# Fitting a nanobody to a helix-turn-helix protein

This site asks a binder to cover nonpolar side chains while accommodating acidic and basic groups right beside them. Burying a charge costs it the water around it, and a side chain that attracts one charge may repel its neighbor. The target is a helix-turn-helix domain-containing protein from Flavobacteriaceae, and the binder is a 117-residue nanobody.

Target sequence: MSESFSLELKNKLEHLMSSEKLYLRHELRLDDIAELLDISRHHASQVINENFNLNFYDFVNAYRIEEAKAKLCSGFENSSESISDIAYQCGFNNRVSFYKAFKKITHTTPTEFMIRAA

Starting nanobody: QVQLVESGGGLVQSGDSLRLSCTASGREKSINGWGWYRQAPGKRRELVADILFYPITFYADSVKGRFTISRDNTKDTVYLQMNSLKPEDTAVYYCNALDIKLGEEYWGKGTQVTVSS

Modelled complex:
Amino acid sequence: MSESFSLELKNKLEHLMSSEKLYLRHELRLDDIAELLDISRHHASQVINENFNLNFYDFVNAYRIEEAKAKLCSGFENSSESISDIAYQCGFNNRVSFYKAFKKITHTTPTEFMIRAA
Amino acid sequence: QVQLVESGGGLVQSGDSLRLSCTASGREKSINGWGWYRQAPGKRRELVADILFYPITFYADSVKGRFTISRDNTKDTVYLQMNSLKPEDTAVYYCNALDIKLGEEYWGKGTQVTVSS
Repeated sequence: MSESFSLELKNKLEHLMSSEKLYLRHELRLDDIAELLDISRHHASQVINENFNLNFYDFVNAYRIEEAKAKLCSGFENSSESISDIAYQCGFNNRVSFYKAFKKITHTTPTEFMIRAA
Repeated sequence: QVQLVESGGGLVQSGDSLRLSCTASGREKSINGWGWYRQAPGKRRELVADILFYPITFYADSVKGRFTISRDNTKDTVYLQMNSLKPEDTAVYYCNALDIKLGEEYWGKGTQVTVSS
């Protein structure tokens, strides 16, 4: 894949992720990215690895965790929402996977993050 | 290893602007995202802003509309443009960089920003 074409696909992927919030889909698969970009699954993986230095799951989870940070800072303590509710709203299927991704990306827990961000 | 060096801090008057810079060296190409934190005396370190993938940015409520984070990948540098500065913005500002693949985070030594009334 040429460097210029890879960069073009990177830009398209970034716009799709942000404008359609693909990362919020609980069942998002690499095949879905490939289909949206009209490329092979192999090329979709290649675009992500080359341009973001991440695998598919870490790439998607990075977007999901940025969304979670915003939700945790928007007055979570004044809401009946649980941390599990926020994890689900951000595309995670369970609390365990959410906490693992949150710690990997932010180096802290959701609770500690809320305290620091307040 | 990644080394981060902040610059651009100083003493300014309320209402002034400052631009902070932070440049990475070492394994800077592995950096996925950047952040700015600050710590005032007697307070805990707080996240001010971060930037991960274009156009996704985060801003603390206390700085929204006044501060802008940006990055220049060709210089391995992150910036924080701070406008309409207030005395409560006085703090040491720390640059932060993330290598998500390795699960690593890196910190600069900080730069002092002091805003007089």

All structures and outcomes here are computed rather than measured. Numbering is sequential along each chain and follows no antibody scheme.

At the start, the binder's CDR2 lays Leu52, Phe53, Ile56 and Phe58 against the target's helices, and its Asp50 sits near target Glu66 and Lys69. CDR1, CDR3 and the framework add further contacts. Each mutant is made from and compared with the current lead, the best design so far, initially the starting nanobody.

## N32R, D50N, L98G and E105T

Claim: this mutant is a better predicted binder than the starting nanobody. Agree or disagree?

Prediction: Disagree; it is expected to bind far worse.

In CDR1, Asn32 originally hydrogen-bonds to the backbone of target Phe52 and rests against Leu54, while Asp50 forms a salt bridge with target Lys69. In CDR3, Leu98 and Glu105 lie by target His107. The mutant cannot be placed reliably, so its contacts are unknown. Losing the polar pairings may matter, but no single replacement can be blamed.

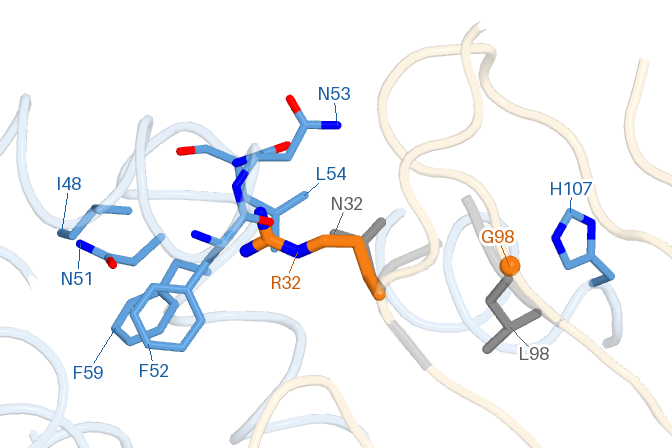
N32R and L98G are overlaid on the earlier pose near target Phe52, Leu54 and His107, with old side chains gray, new ones orange and target residues blue. Here and below, any dashes link polar atoms that lie close in one sampled model; only those that persist from model to model count as bonds in the text.

## Y54G, L98R, G103S and E105Q

Does this mutant outperform the current lead in modelled binding?

Prediction: Yes, it outperforms, and all four replacements carry forward.

In CDR3, Ser103 settles against target Lys104, which glycine only grazes, and Gln105 keeps the contact with target His107. Arg98 comes near target Lys69, a potentially repulsive pairing. In CDR2, Gly54 removes a ring that is hardly engaged, and neighboring Pro55 leaves target Ser18. The added packing may help, although the credit belongs to the set.

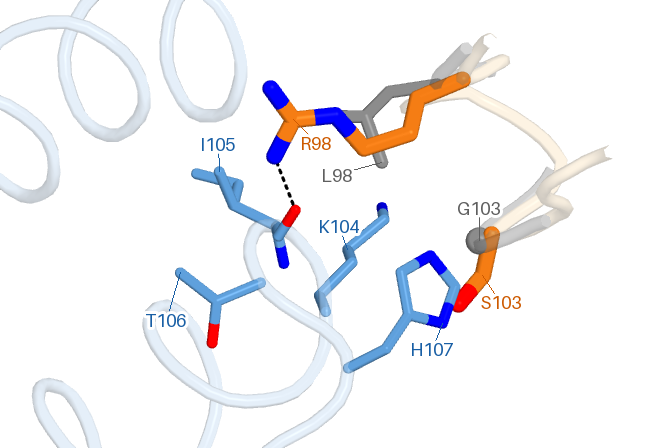
L98R and G103S are shown with target Lys104, Ile105, Thr106 and His107.

## D50N, G54S, I56Y and F58Y

How do these CDR2 replacements rate as a modification to predicted binding?

Prediction: Very harmful, most likely.

Asn50 hydrogen-bonds to target Glu66 and Lys69 but gives up the salt bridge. Tyr56 adds hydrogen bonds to target Tyr23 and Glu67, Tyr58 keeps target Cys73 while losing Ala70, and Ser54 remains peripheral. The new hydrogen bonds plausibly fail to repay the lost charge pair and packing.

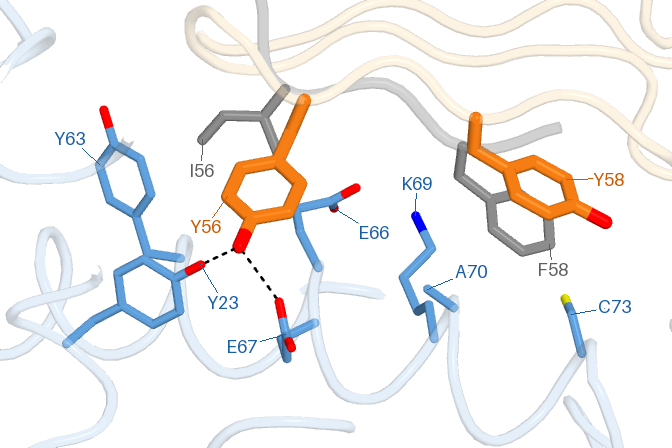
I56Y and F58Y appear with target Tyr23, Tyr63, Glu67, Ala70 and Cys73.

## G54A

Would G54A tighten or loosen the modelled grip on the target?

Prediction: Neither, likely. The current lead keeps Gly54.

Alanine, like glycine, only brushes target Glu14. Elsewhere, binder Phe58 trades target Ala70 for Ala117, and binder Arg98 reaches target His107. An extra methyl group at this edge of CDR2 seems to have little to bury.

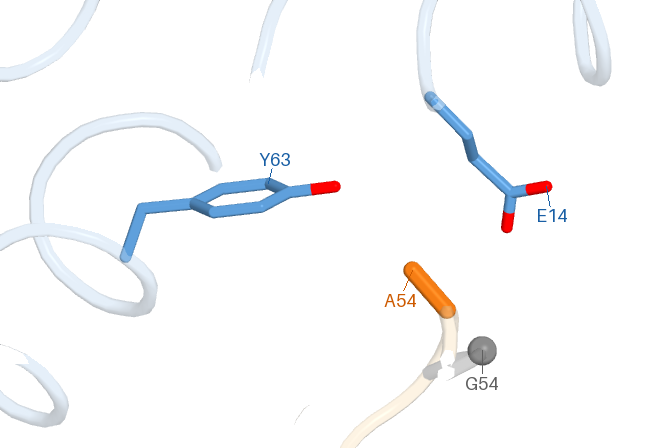
G54A is shown beside target Glu14 and Tyr63.

## L52W

How does L52W alter the computed interaction between binder and target?

Prediction: It leaves the strength essentially unaltered, so Leu52 stays.

Leu52 lies against target Ala62 and Glu66. Tryptophan, whose ring carries an NH donor, instead hydrogen-bonds to Glu66 and touches target Ile105. Binder Arg98 also moves from target Lys69 to bond with the Thr106 backbone. The two sets of contacts appear to be of similar worth.

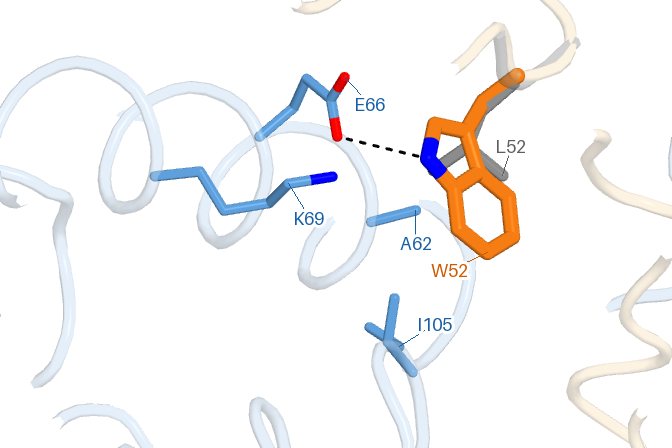
L52W appears among target Ala62, Glu66, Lys69 and Ile105.

## D50L

Claim: the D50L mutant is a better predicted binder than the current lead. Agree or disagree?

Prediction: Disagree; it is expected to bind far worse.

Asp50 pairs with target Lys69 despite the nearby negative charge of Glu66. Leucine offers neither charge nor side-chain hydrogen bonds, and no dependable bound arrangement emerges. This mutant isolates position 50, suggesting that the salt bridge outweighs the repulsion, or that a nonpolar group is poorly tolerated beside two charges.

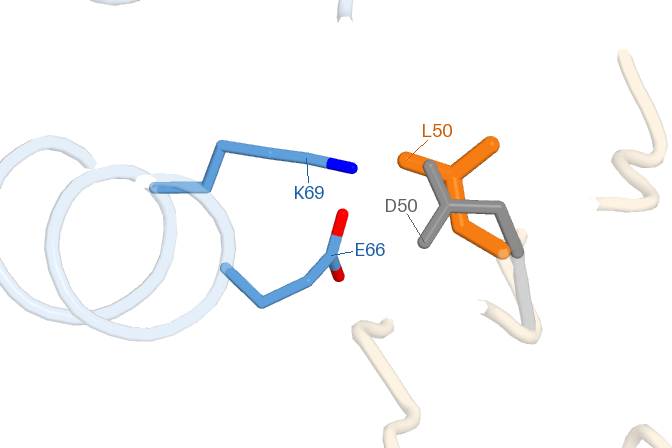
D50L is overlaid on the earlier pose beside target Glu66 and Lys69.

## N32K, D50G, F58I and R98M

Does this mutant outperform the current lead in modelled binding?

Prediction: No, it underperforms by a wide margin.

The replacements remove the Asn32 amide that bonds to the target's Phe52 backbone and the Asp50 charge that pairs with target Lys69. They also swap out the Phe58 ring and the Arg98 charge. The resulting complex is too uncertain to read. Losing Asp50 could be explanation enough, so little follows about the other replacements.

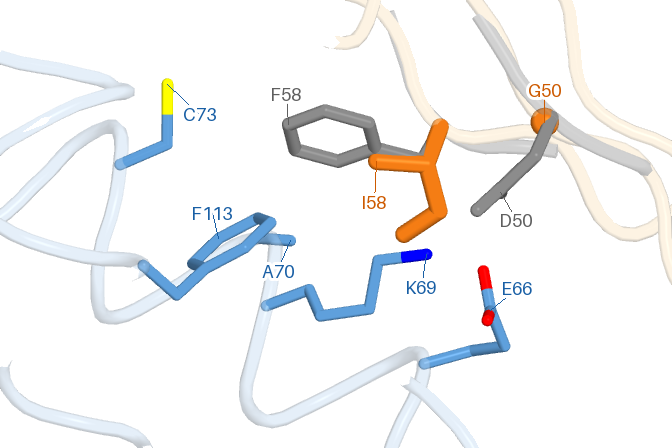
F58I and D50G are overlaid on the earlier pose near target Glu66, Lys69, Ala70 and Cys73.

## N32L, I56L, R98K and I100V

How does this combination rate as a modification to predicted binding?

Prediction: Strongly harmful, most likely.

Leu32 still touches target Leu54 but cannot make asparagine's hydrogen bond. In CDR3, the shorter Val100 meets target Asn53 instead of nonpolar Leu54 and Ile105, while Lys98 rests on target Thr106 and His107. Binder Leu56 and Leu52 both lack the earlier packing with target Glu66. Asp50 is retained, so several modest losses may be adding up.

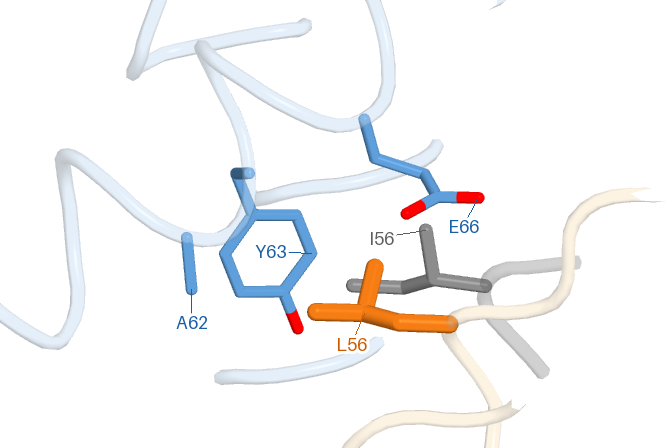
I56L is shown with target Ala62, Tyr63 and Glu66.

## I56G

Would I56G tighten or loosen the modelled grip on the target?

Prediction: Neither, likely, and the replacement is not kept.

Glycine gives up isoleucine's packing against target Tyr63 and Glu66. Meanwhile, framework Leu47 gains a backbone-to-backbone hydrogen bond with target Arg116, and binder Arg98 meets target His107. Either such adjustments compensate, or the side chain at this CDR2 position contributes little.

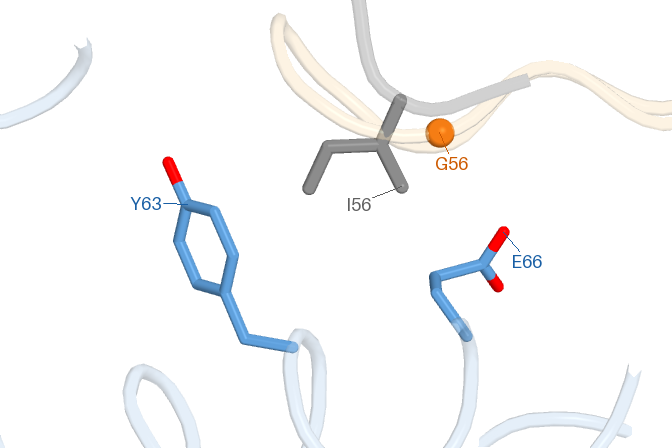
I56G appears beside target Tyr63 and Glu66.

## L52D, I56L, F58N and I100R

How do these replacements alter the computed interaction?

Prediction: The interaction is greatly diminished.

Three nonpolar binder residues become polar or charged: Leu52 by target Ala62 and Glu66, Phe58 by target Ala70 and Cys73, and Ile100 by target Leu54 and Ile105. The mutant has no trustworthy placement. An acid beside Glu66 and an arginine on a greasy patch are both plausible liabilities, though neither is tested alone.

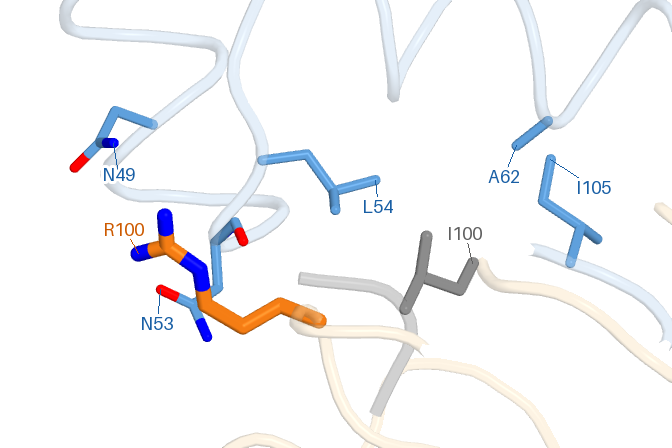
I100R is overlaid on the earlier pose near target Asn53, Leu54, Ala62 and Ile105.

## F58I

Claim: the F58I mutant is a better predicted binder than the current lead. Agree or disagree?

Prediction: Agree, it is expected to bind better and becomes the current lead.

Phe58 contacts target Ala70 and Cys73, whereas Ile58 lies against Glu66, Lys69 and Ala70. The branched side chain may fit well along the carbon stems of those charged residues. F58I also belongs to the unsuccessful combination containing D50G, which shows how a group can conceal a useful replacement.

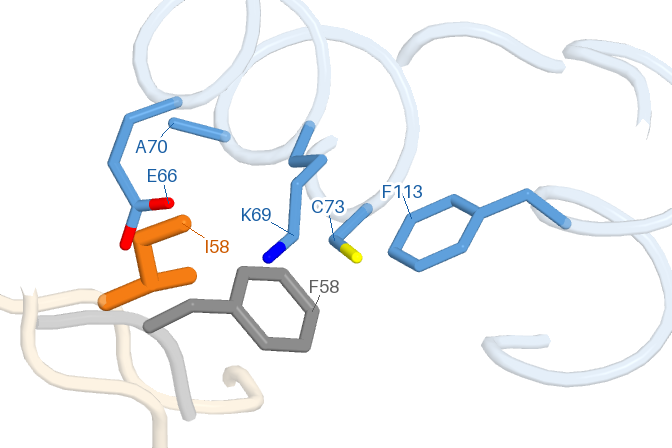
F58I is shown with target Glu66, Lys69, Ala70, Cys73 and Phe113.

## F53R, I58T, K101R and S103E

Does this mutant outperform the current lead in modelled binding?

Prediction: No, it underperforms severely.

Binder Phe53 nestles among target Phe52, Leu54, Phe59, Ala62 and Tyr63, a hydrophobic pocket that should suit arginine poorly. Threonine offers less nonpolar surface than Ile58. In CDR3, Glu103 replaces a serine bonded to the target's Lys104 backbone, while Lys101 has little contact to lose. F53R is a reasonable suspect, but no reliable complex or single replacement confirms it.

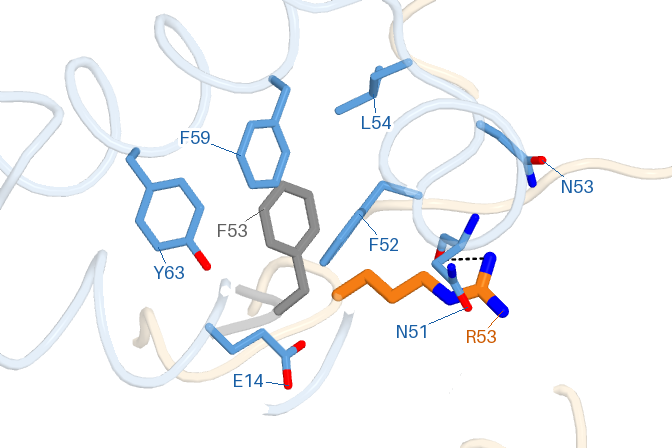
F53R appears with target Phe52, Leu54, Phe59 and Tyr63.

## K29S, G33I, P55D and I56V

How does this set rate as a modification to predicted binding?

Prediction: Beneficial, most likely. All four replacements enter the current lead.

Ser29 in CDR1 and Asp55 in CDR2, like their predecessors, make no lasting contact. Ile33 newly skims target Glu66 and Ile105, and Val56 preserves the packing with target Tyr63 and Glu66.

Larger changes occur elsewhere. Framework Leu47 gains contact with target Phe113. Binder Arg98 leaves both a salt bridge with target Glu66 and the like charge of Lys69, and hydrogen-bonds to the target backbone at Ile105 and Thr106. The benefit may therefore be indirect, and it cannot be assigned to one replacement.

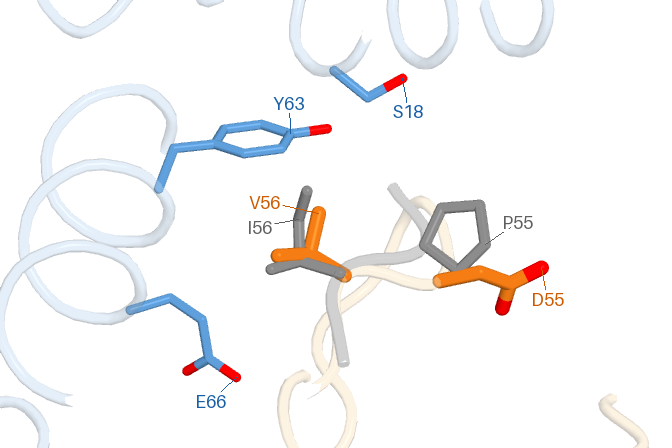
I56V and P55D are shown with target Ser18, Tyr63 and Glu66.

## Q105S

Would Q105S tighten or loosen the modelled grip on the target?

Prediction: Neither, likely, so Gln105 remains.

Serine maintains this CDR3 position's contact with target His107. Binder Ser103 gains a hydrogen bond to that histidine, while binder Val56 slips off target Glu66. A small polar side chain apparently serves as well as a longer one.

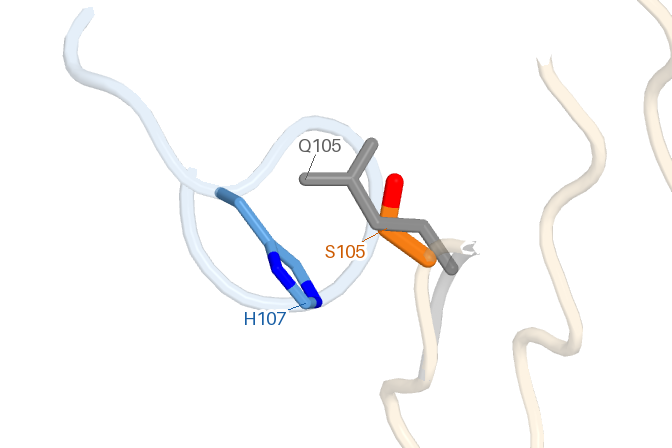
Q105S appears next to target His107.

## Q105Y

How does Q105Y alter the computed interaction?

Prediction: The interaction is diminished.

Tyrosine also rests against target His107, but binder Ser103 loses its hydrogen bond to the target's Lys104 backbone, and binder Ile100 loses target Ala62. A new bond from binder Lys101 to target Asn53 seems insufficient to compensate. The bulky ring may be disturbing the rest of CDR3.

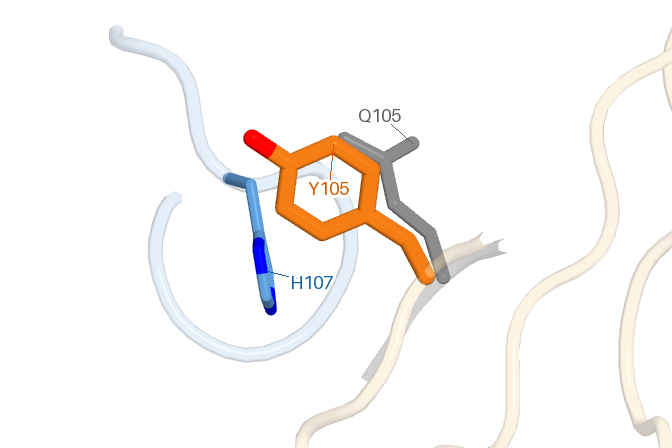
Q105Y is shown beside target His107.

## E104L

Claim: the E104L mutant is a better predicted binder than the current lead. Agree or disagree?

Prediction: Disagree; it comes out about equal, and Glu104 stays.

Both side chains only graze target His107, and no other contact changes. This CDR3 position probably lies too far out for charge or hydrophobicity to matter much.

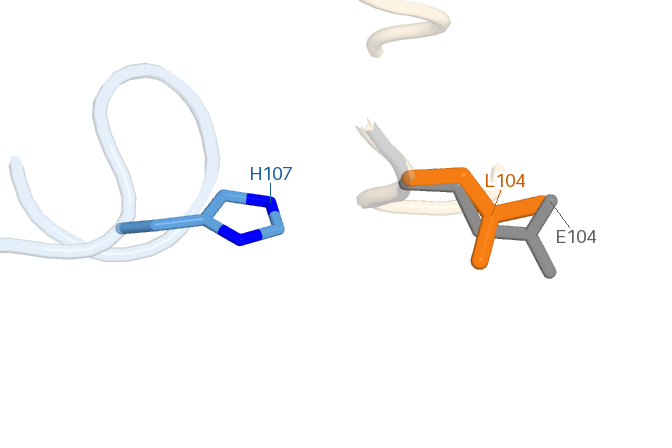
E104L appears with target His107.

## I58F, R98G, K101R and L102A

Does this mutant outperform the current lead in modelled binding?

Prediction: No, they perform alike, and the current lead stands.

Gly98 forfeits arginine's bonds to the target backbone at Ile105 and Thr106. However, Arg101 hydrogen-bonds to target Asn53, and Phe58 spreads over target Lys69, Ala70, Cys73 and Phe113 while its backbone bonds to Glu66. Binder position 102 remains unengaged. Gains may offset losses, and isoleucine's advantage at position 58 may depend on its surroundings.

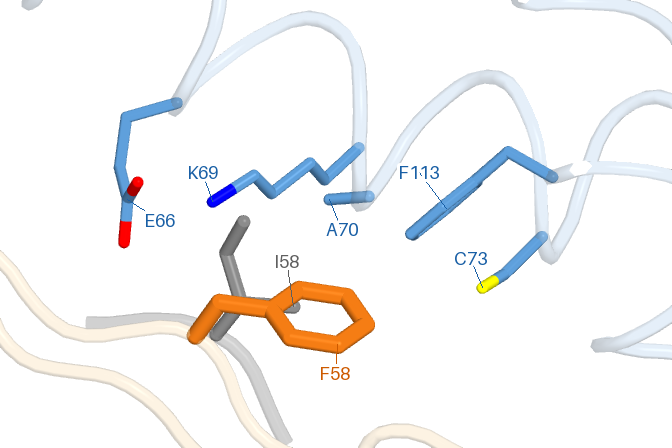
I58F is shown among target Glu66, Lys69, Ala70, Cys73 and Phe113.

## S30A, D50S, R98S and E104P

How do these replacements rate as a modification to predicted binding?

Prediction: Very harmful, most likely.

In CDR1, Ala30 drops serine's hydrogen bond to target Asn53. Ser50 bonds to target Glu66 but has no charge for Lys69, Ser98 loses hold of the target backbone, and Pro104 stays marginal. The binder shifts, and its Asn32 no longer bonds to target Phe52. The result matches every other loss of Asp50, although several polar links disappear together here.

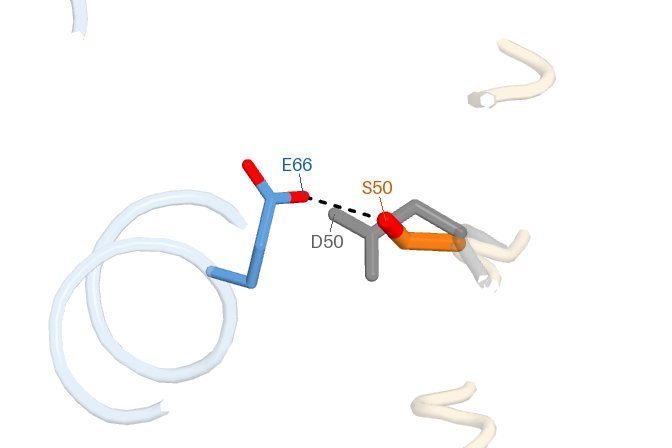
D50S is shown beside target Glu66, with the old binder overlaid on the new pose.

## V56R, I58F, R98K and K101R

Would these replacements tighten or loosen the modelled grip on the target?

Prediction: Neither, likely, and none is carried forward.

Arg56 gives up valine's contact with target Tyr63 but forms a salt bridge with Glu67 and a hydrogen bond to Tyr23. Phe58 reaches target Cys73 and Phe113. Lys98 touches target Thr106 and His107 without arginine's backbone bonds, and Arg101 remains loosely engaged. Binder Ile100 and Ser103 also lose contacts, so gains in CDR2 may cancel losses in CDR3.

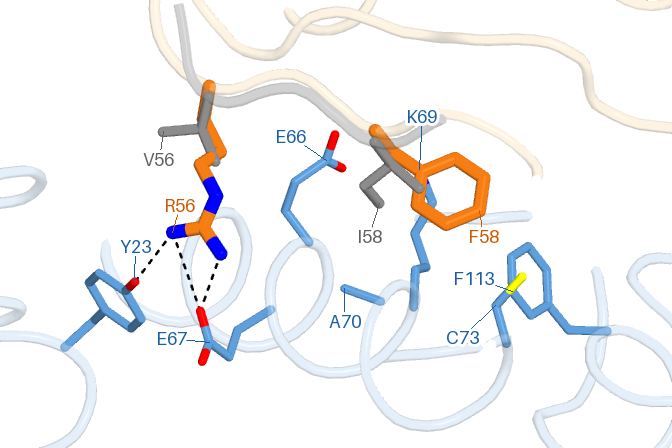
I58F and V56R appear with target Tyr23, Glu67, Ala70, Cys73 and Phe113.

## The design with K29S, G33I, Y54G, P55D, I56V, F58I, L98R, G103S and E105Q

The best design overall is the lead established by K29S, G33I, P55D and I56V. It is predicted to bind far better than the starting nanobody, with a confidently modelled interface.

Final sequence: QVQLVESGGGLVQSGDSLRLSCTASGRESSINIWGWYRQAPGKRRELVADILFGDVTIYADSVKGRFTISRDNTKDTVYLQMNSLKPEDTAVYYCNARDIKLSEQYWGKGTQVTVSS

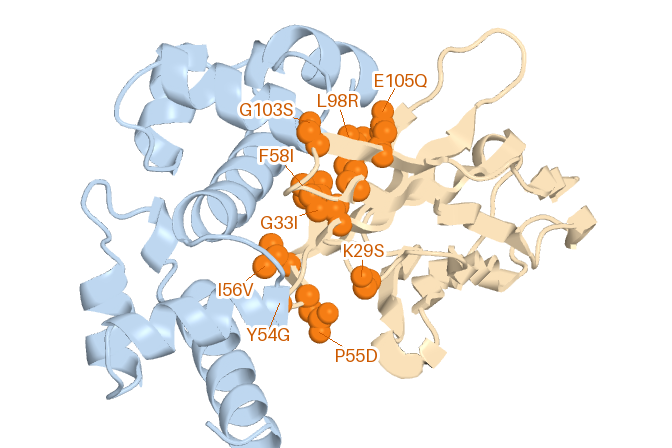
The final complex shows the target in pale blue and the binder in pale orange, with side chains that differ from the start as orange spheres.

## What this target wants from a binder

The predictions favor a nonpolar core supported by well-placed polar groups. The clearest preference is for binder Asp50 opposite target Lys69: every mutant that replaces it fares far worse. Aromatic Phe53 fills the pocket around target Phe59 and Tyr63, and Ile100 covers target Leu54 and Ile105, although the evidence for both comes from combined replacements. Binder position 52 accepts leucine or tryptophan. Position 58 favors isoleucine in the direct comparison, with phenylalanine workable in some combinations.

Around that core, the favored design hydrogen-bonds to the target backbone through Asn32, Arg98 and Ser103, though Arg98 can be lost without net cost alongside certain other changes. Binder position 105 suits glutamine or serine. Position 54 takes glycine or alanine, and positions 56 and 104 tolerate quite different side chains.

The predictions argue against removing the Asp50 charge, placing tyrosine at binder position 105 and, less directly, putting charges at positions 52, 53 or 100. They also caution against judging a replacement by its new hydrogen bonds without checking what the rest of the interface gives up.